The binder covered a largely helical patch on a 2'-5' RNA ligase from an uncultured Gammaproteobacteria bacterium, made up of two separate stretches of the chain and their neighbouring loops. The binder was a nanobody, numbered here sequentially along its chain. All structures and binding outcomes below were computed, not measured.

Target sequence: MNNTPKSFYVLYPKDKKIKDTLNAIKILSDNSQRTAAHITVRGPYSKKLTKSIVDAYSKDIANTSLHFSEVANFFDCGQNTVFFKCDDNEKLRKIWKKKGYKDFKPHITLYNGTDEVFAKKLFERLQQNFKSFDFKVDRLSFLESKSSDDMDFYRPKIETRLG

Starting nanobody: QVQLVETGGGLVQAGGSLRLSCATSGFTFGNSLMGWYRQAPGKERELVASIISWDYNIYADSVKGRFTISRDNAKNTISLEMNSLKPDDTAVYYCNIIDLSNPRNRNWGQGTQVTVSS

Predicted complex (target, then binder):
């Protein structure tokens, strides 16, 4: 099952306090989940964007403030996924193309696993503790995963700062 | 070296209160995730409360409204105030520190027993 490396283009927050808070929530949401908190903008795809496209996207999205007002899930789609839902944003719409999605659904994944009972309990706990927040975009980042094990928060993936 | 010592456990009647304390050393505030976990016999260790930031804490559903986590940076302690205790709260309570820059660095104390009788 070891195939071509998968490429992601992601956003991280500029504000260190927001970054640290989101990472802490993600760590508490799934001990096995190892990736830092992020919004996937594009991917996973095998083809990389050209440098000129990456530079244009990075410039357009930098310093955009994204708002999160909701904890949500994909239980209706048969996925045990719990996430913070990103509110609509015009600039993000222009660059967002996550593989497998027909509709604009930017989000920060907190849990995606096989334990349905755990996922439902986690969703309730996160809702009860939720506070809305703003996520000011630092820049577009390139993240490469060579296997499922490379998505490890404790063992950072190859990550290239873009922009 | 991070060291953690839990105190304040004991036997208490249902409806009663306890205050747990965790004396900590060998770390600085601001780059660590600190919290309380508990483990009842035959069960997995579960999160009870965690300090995410100075104004944001997370609680397990079963304890929200009854338990309060707090910290005292001058004394290097974190505390768990437990009110309206129930028999289901009976467990060994552990304080825990996770290094946010290296989350596999998880440091546990020896734990303190809390027993709630009906």
């Amino acid at each position: 099952m070891n195939n071509t490396p998968k490429s992601f283009y992601v956003l991280y927050p500029k504000d260190k306090k927001i970054k640290d808070t989101l990472n802490a929530i993600k760590i508490l949401s799934d001990n096995s989940q190892r990736t830092a908190a992020h919004i996937t903008v594009r991917g996973p795809y095998s083809k990389k964007l050209t440098k000129s496209i990456v530079d244009a996207y990075s410039k357009d999205i930098a310093n955009t403030s994204l708002h999160f007002s909701e904890v949500a899930n994909f239980f209706d789609c048969g996925q045990n996924t719990v996430f913070f839902k990103c509110d609509d944003n015009e600039k993000l719409r222009k660059i967002w193309k996550k593989k497998g999605y027909k509709d604009f659904k930017p989000h920060i994944t907190l849990y995606n696993g096989t334990d349905e009972v755990f996922a439902k309990k986690l969703f309730e706990r996160l809702q009860q503790n939720f506070k809305s927040f703003d996520f000011k975009v630092d820049r577009l980042s390139f993240l490469e995963s060579k296997s499922s094990d490379d998505m490890d928060f404790y063992r950072p993936k190859i990550e290239t700062r873009l922009g | 070296q991070v060291q953690l010592v839990e105190t304040g456990g004991g036997l208490v009647q249902a409806g009663g209160s306890l205050r747990l304390s965790c004396a900590t050393s060998g770390f600085t505030f601001g780059n660590s995730l600190m919290g309380w976990y508990r483990q009842a016999p035959g069960k997995e260790r579960e999160l009870v409360a965690s300090i995410i930031s100075w104004d944001y804490n997370i609680y397990a559903d079963s304890v929200k409204g009854r338990f309060t986590i707090s910290r005292d940076n001058a004394k290097n302690t974190i505390s768990l105030e437990m009110n309206s205790l129930k028999p289901d709260d009976t467990a060994v309570y552990y304080c825990n520190i996770i290094d946010l820059s290296n989350p596999r660095n998880r440091n546990w104390g020896q734990g303190t027993q809390v027993t709630v009788s009906s």

Each round mutated the parent, meaning the best design up to that point.

Round 1 made N31R in CDR1, which read as a probable gain in predicted affinity. The starting nanobody had no reliable pose, so there were no earlier contacts to compare. The new Arg31 sat near the target's Lys16, a pairing of positive charges that does not explain the gain. The variant became the parent.

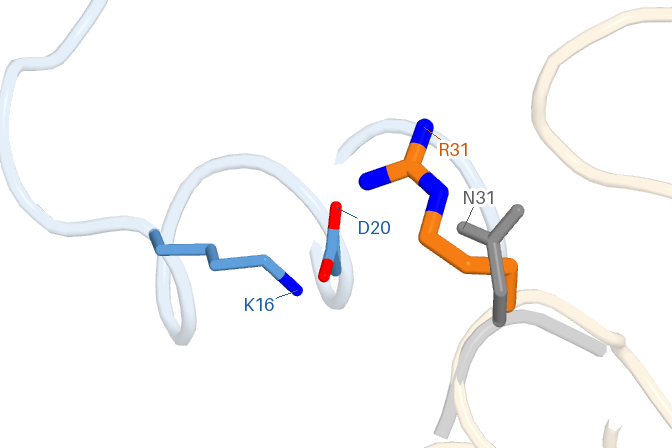
N31R near the target's Lys16 and Asp20, with the old side chain in gray, the new one in orange and target residues in blue. Dashes in these pictures mark polar contacts in a single prediction; the description keeps to bonds found in a majority of the models.

In round 2, the G30E/L33V/I52V variant was predicted to gain affinity. Position 30 in CDR1 made no lasting contact as either glycine or glutamate. Nearby, Leu33 had lain against the target's Ala24, Ile27 and Leu28, and Val33 kept Ala24 and Leu28. In CDR2, Ile52 had touched the target's Thr21 and Ala24, whereas Val52 touched Thr21 and Ile25. Shorter hydrophobic side chains may have seated more easily on this nonpolar helix face, although no mutation was tested alone. All three were kept.

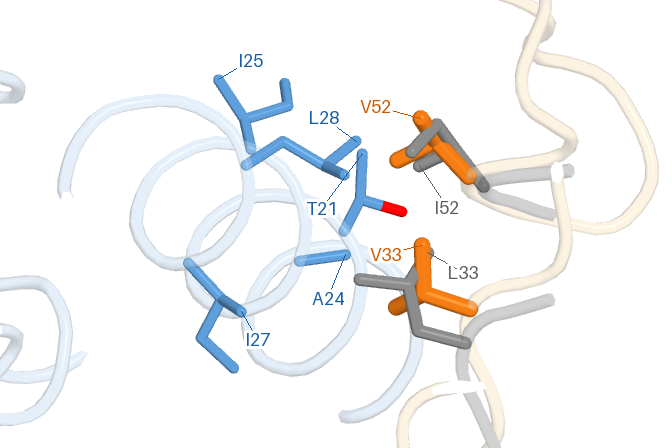
I52V and L33V beside the target's Thr21, Ala24, Ile25, Ile27 and Leu28.

Round 3 introduced W54E/D99P, and the modelled hold on the target tightened. Trp54 in CDR2 had rested on the target's Lys17, which Glu54 only grazed. Position 99 in CDR3 had no consistent contact before or after. Glutamate may suit the positive surroundings of the lysine, and proline may stiffen the loop, but the contacts themselves offered no explanation. Both mutations went forward.

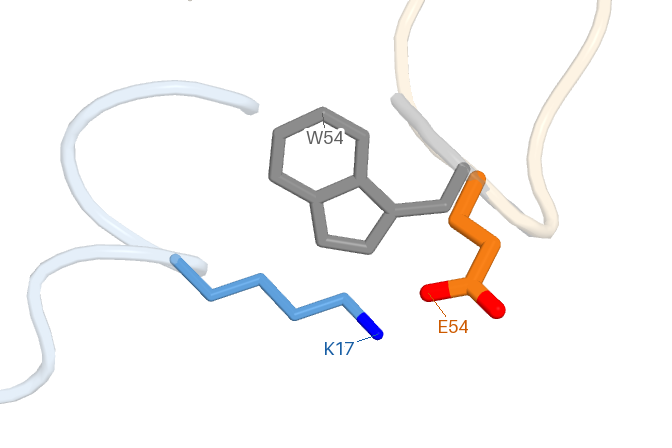
W54E next to the target's Lys17.

Round 4 tried Y56M in CDR2, which seemed to hurt predicted binding. Tyr56 had packed against the target's Ile25, Asn129 and Lys131 and formed a hydrogen bond to the backbone of Asn129. Met56 still reached Ile25 and Asn129 but lost Lys131 and the hydrogen bond. Methionine has neither a flat ring nor a donor group, and the site probably made use of both. The parent was retained.

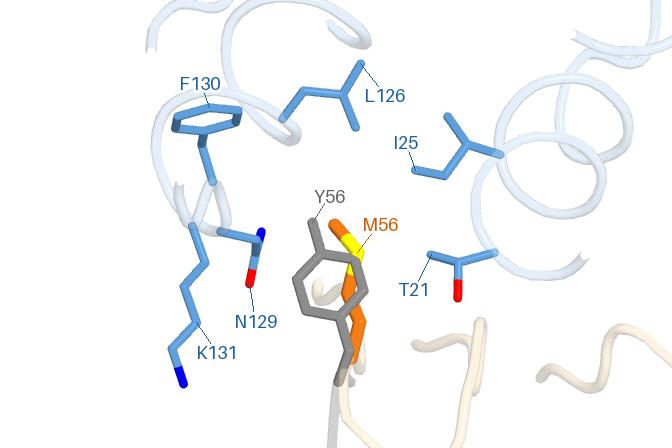
Y56M among the target's Thr21, Ile25, Leu126, Asn129, Phe130 and Lys131.

In round 5, the CDR3 variant L100R/P103L/R104Y showed much poorer computed binding. In the parent, Leu100 lay on the target's Asp20, Asn23 and Ala24, Pro103 met Ile27 and Tyr154, and Arg104 brushed Ser32 and Gln33. The variant could not be placed reliably. Swapping a packed leucine for a charge and removing a loop-shaping proline could each have been costly, but their effects could not be separated. It was discarded.

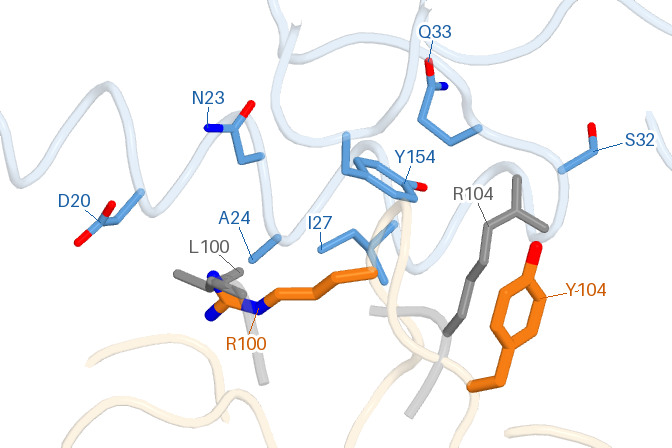
L100R and R104Y, laid onto the parent's pose, with the target's Asp20, Asn23, Ala24, Ile27, Ser32, Gln33 and Tyr154.

Once V52T/Y56V/P103G was introduced in round 6, the nanobody became a far weaker binder in the prediction. No dependable pose remained. Threonine put a hydroxyl where Val52 had met the target's Thr21 and Ile25, valine removed the ring and hydrogen bond donor of Tyr56, and glycine took away the proline that had rested on the target's Ile27 and Tyr154. Any of these might have unsettled the interface, and none was kept.

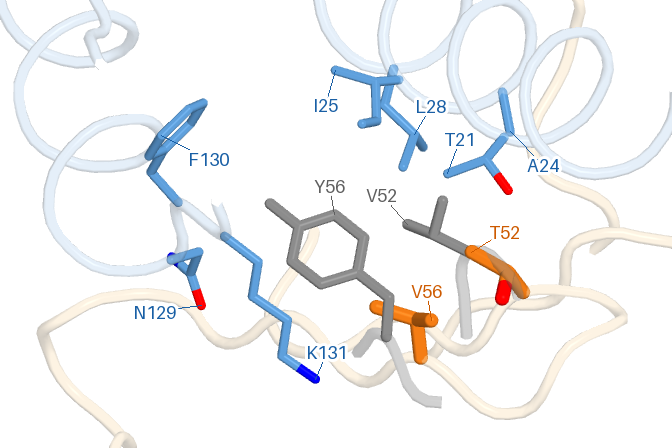
Y56V and V52T, laid onto the parent's pose, with the target's Thr21, Ala24, Ile25, Leu28 and Asn129 to Lys131.

Round 7 made D55A/L100R, which read as a large loss in predicted affinity. Asp55 in CDR2 had formed a salt bridge with the target's Lys17 and, through its backbone, a hydrogen bond to Lys131. Ala55 lost both and only skimmed Lys131. Arg100 hydrogen bonded to the backbone of the target's Asp20 but gave up the leucine's packing on Asp20, Asn23 and Ala24. New contacts from the binder's Ser53 to the target's Thr21, and from its Arg106 to the target's Asn31, apparently did not compensate. The parent stood.

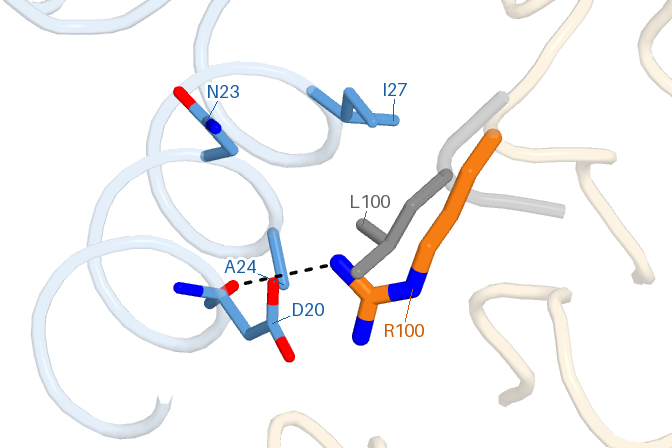
L100R beside the target's Asp20, Asn23, Ala24 and Ile27.

In round 8, the CDR2 variant S53Y/Y56T/I58Y was predicted to lose much of its affinity. Ser53 had only just reached the target's Thr21, Tyr56 had bridged Ile25 and the Asn129 loop, and Ile58 had packed on Arg125 and Asn129. The variant had no trustworthy pose. Rings at 53 and 58 may have crowded the interface, or losing the ring at 56 may have been enough. It was dropped.

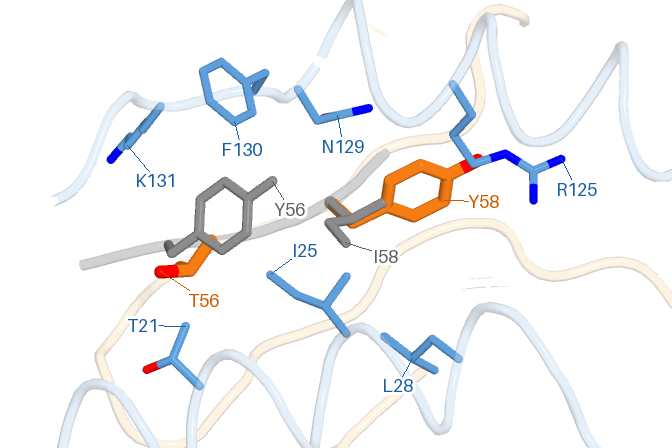
I58Y and Y56T, laid onto the parent's pose, with the target's Thr21, Ile25, Leu28, Arg125 and Asn129 to Lys131.

Round 9 introduced D55N, and the modelled hold was neither clearly tighter nor looser. Asn55 lost the salt bridge to the target's Lys17 but kept the backbone hydrogen bond to Lys131. The extra Ser53 and Arg106 contacts of round 7 appeared again. The charge at 55 therefore seemed dispensable, so the loss in round 7 more likely came from the backbone bond, from L100R, or from both. The parent kept Asp55.

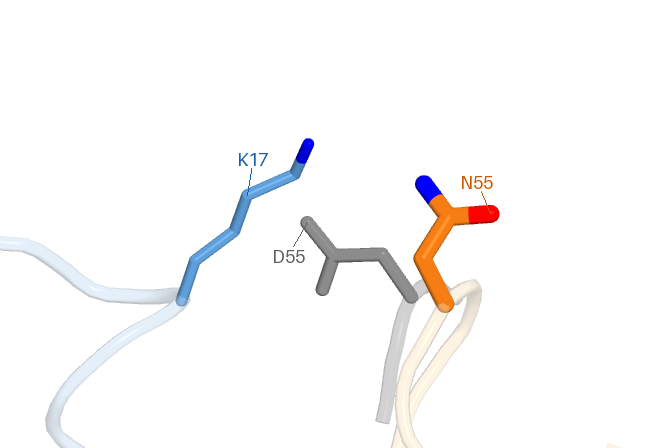
D55N next to the target's Lys17.

Round 10 tried Y56T/I58V, which seemed to hurt predicted binding badly. Thr56 held none of the tyrosine's contacts, and Val58 left the target's Arg125 and Asn129 for a glancing touch on Leu28. The whole pose moved. The binder's Val33 came off Leu28, Val52 traded Thr21 for Leu28, and Lys64 lost its hydrogen bond to the backbone of the target's Gln128, while the binder's Arg31 and Arg45 picked up contacts elsewhere. Positions 56 and 58 together had probably anchored the nanobody. Neither mutation was kept.

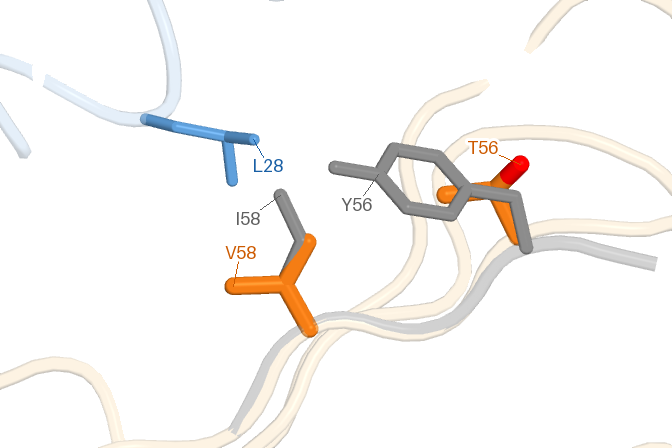
Y56T and I58V near the target's Leu28, with the parent laid onto the variant's pose.

In round 11, the I58P/I98M variant showed much poorer computed binding. Pro58 retained the target's Asn129 but lost Arg125. Met98 in CDR3 added Ala24 to the Ile27 contact of Ile98, yet the binder's Leu100 came off that same Ala24. Tyr56 also lost its hydrogen bond to the target's Asn129. Proline may have distorted the CDR2 strand, and methionine may have displaced its neighbour. The parent was unchanged.

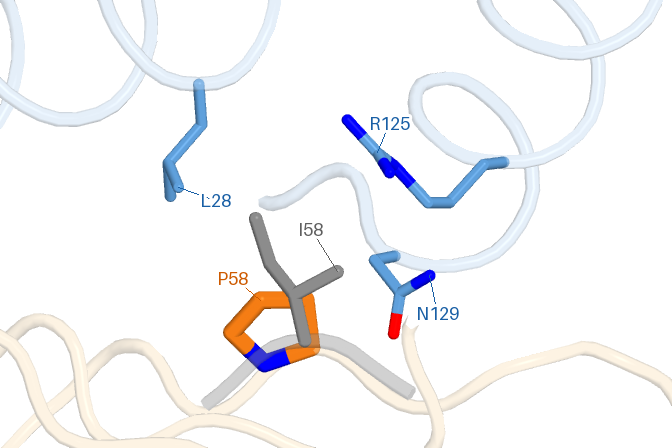
I58P beside the target's Leu28, Arg125 and Asn129.

Once M34L/I98V was introduced in round 12, the nanobody became a tighter binder in the prediction. Position 34 in CDR1 had no stable target contact with either side chain, and Val98 sat on the target's Ile27 as Ile98 had. The differences lay elsewhere: framework Leu47 reached the target's Leu28, and CDR3 Arg106 packed on the target's Asn31. A subtle resettling of the binder was plausible, although neither mutation could be credited alone. This variant became the parent.

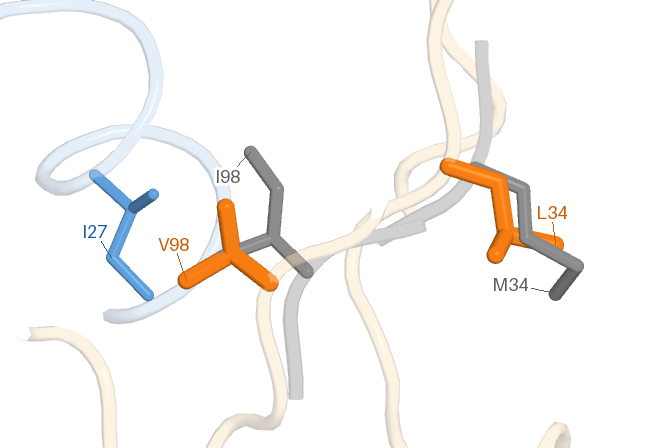
I98V and M34L, shown with the target's Ile27.

Round 13 made S53A/Y56W, which read as a probable gain in predicted affinity. Ala53 packed on the target's Thr21, which serine had scarcely touched. Trp56 kept the tyrosine's contacts with Thr21, Ile25 and Lys131 and its hydrogen bond to the Asn129 backbone, and it exchanged packing on Asn129 for Phe130 and Phe133. The indole offers a broader ring while still carrying a donor, which likely suited these aromatic neighbours, though Ala53 may have shared in the gain. The binder's Val52 moved from Thr21 to Ala24 and Leu28, and Leu47 left Leu28. Both mutations were carried forward.

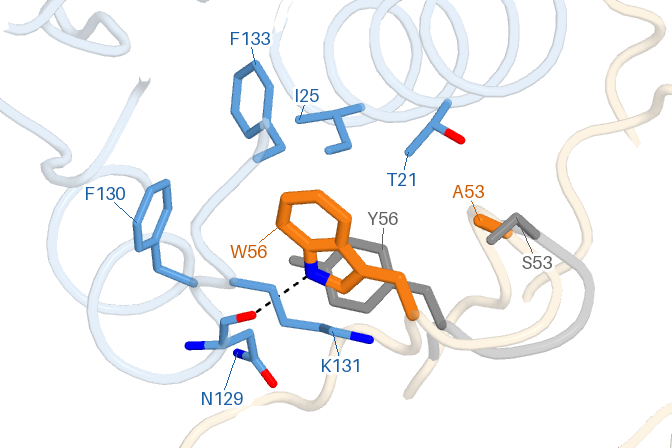
Y56W and S53A among the target's Thr21, Ile25, Asn129, Phe130, Lys131 and Phe133.

In round 14, the W56L variant was predicted to lose affinity sharply. Leu56 reached only the target's Ile25 and Asn129, giving up Thr21, Lys131, the phenylalanines and the hydrogen bond. The binder's Val33 and Ser50 also came off the target's Leu28, and Leu47 came off Arg125, although Tyr59 gained a backbone hydrogen bond to that arginine. As with methionine, hydrophobicity alone appeared insufficient at 56. Trp56 stayed.

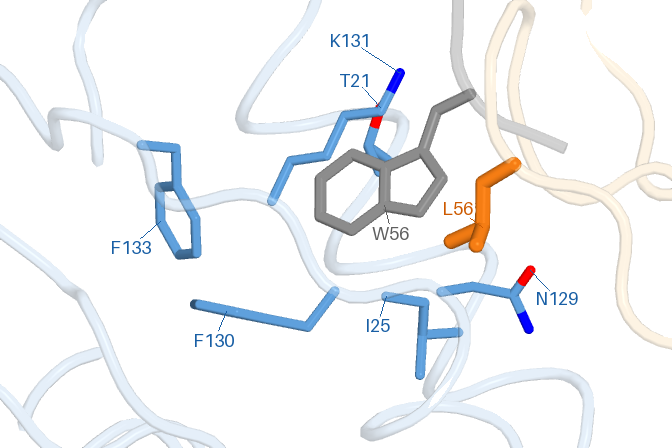
W56L among the target's Thr21, Ile25, Asn129, Phe130, Lys131 and Phe133.

Round 15 introduced N57Y/I58S in CDR2, and the modelled hold became far looser. Position 57 merely brushed the target's Asn129 with either side chain. Ile58 had spanned the target's Leu28, Arg125 and Asn129, whereas Ser58 kept only Asn129. The binder's Val52 also lost Ala24 and Leu28, and a restored salt bridge from Asp55 to the target's Lys17 did not rescue the variant. Lost nonpolar bulk at 58 was the likelier cause, and the variant was rejected.

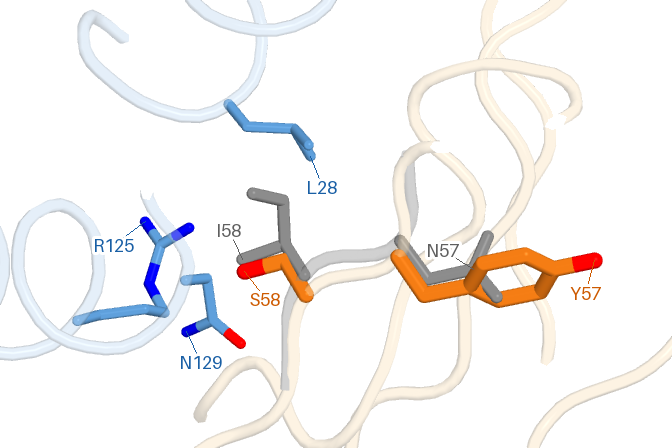
I58S and N57Y beside the target's Leu28, Arg125 and Asn129.

The best design was the round 13 variant, carrying G30E/N31R/L33V/M34L/I52V/S53A/W54E/Y56W/I98V/D99P. It had a confidently modelled interface and was predicted to bind far better than the start.

Final nanobody: QVQLVETGGGLVQAGGSLRLSCATSGFTFERSVLGWYRQAPGKERELVASIVAEDWNIYADSVKGRFTISRDNAKNTISLEMNSLKPDDTAVYYCNIVPLSNPRNRNWGQGTQVTVSS

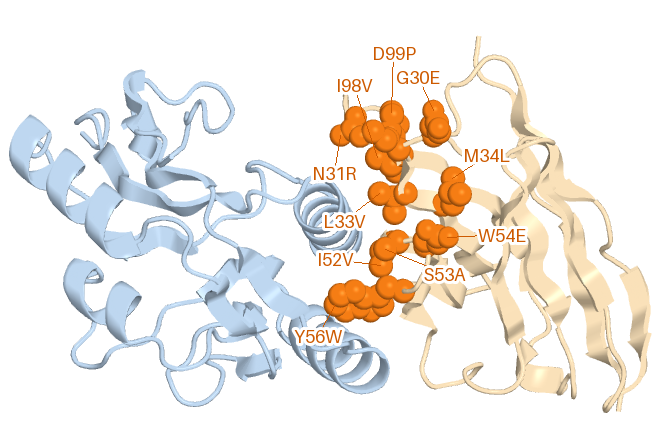
The final complex, with the target in pale blue, the binder in pale orange and side chains that differ from the start as orange spheres.

Overall, the predictions favored a CDR2 that bridged the target's two stretches. Binder position 56 did best as a large aromatic residue with a hydrogen bond donor, reaching the target's Ile25, Phe130, Phe133 and Asn129 backbone. Position 58 favored isoleucine across the target's Leu28, Arg125 and Asn129, although its replacements always came with other mutations. Compact nonpolar residues, the binder's Val33, Val52, Ala53 and Val98, covered the helix face from Thr21 to Leu28, with Leu100 and Pro103 alongside. At the rim, the binder's Arg31 ended in a salt bridge with the target's Asp20, while a charge at binder position 55 seemed optional. The predictions argued against non-aromatic residues at 56 and, less directly, against replacing Ile58 or Pro103 or putting arginine at 100.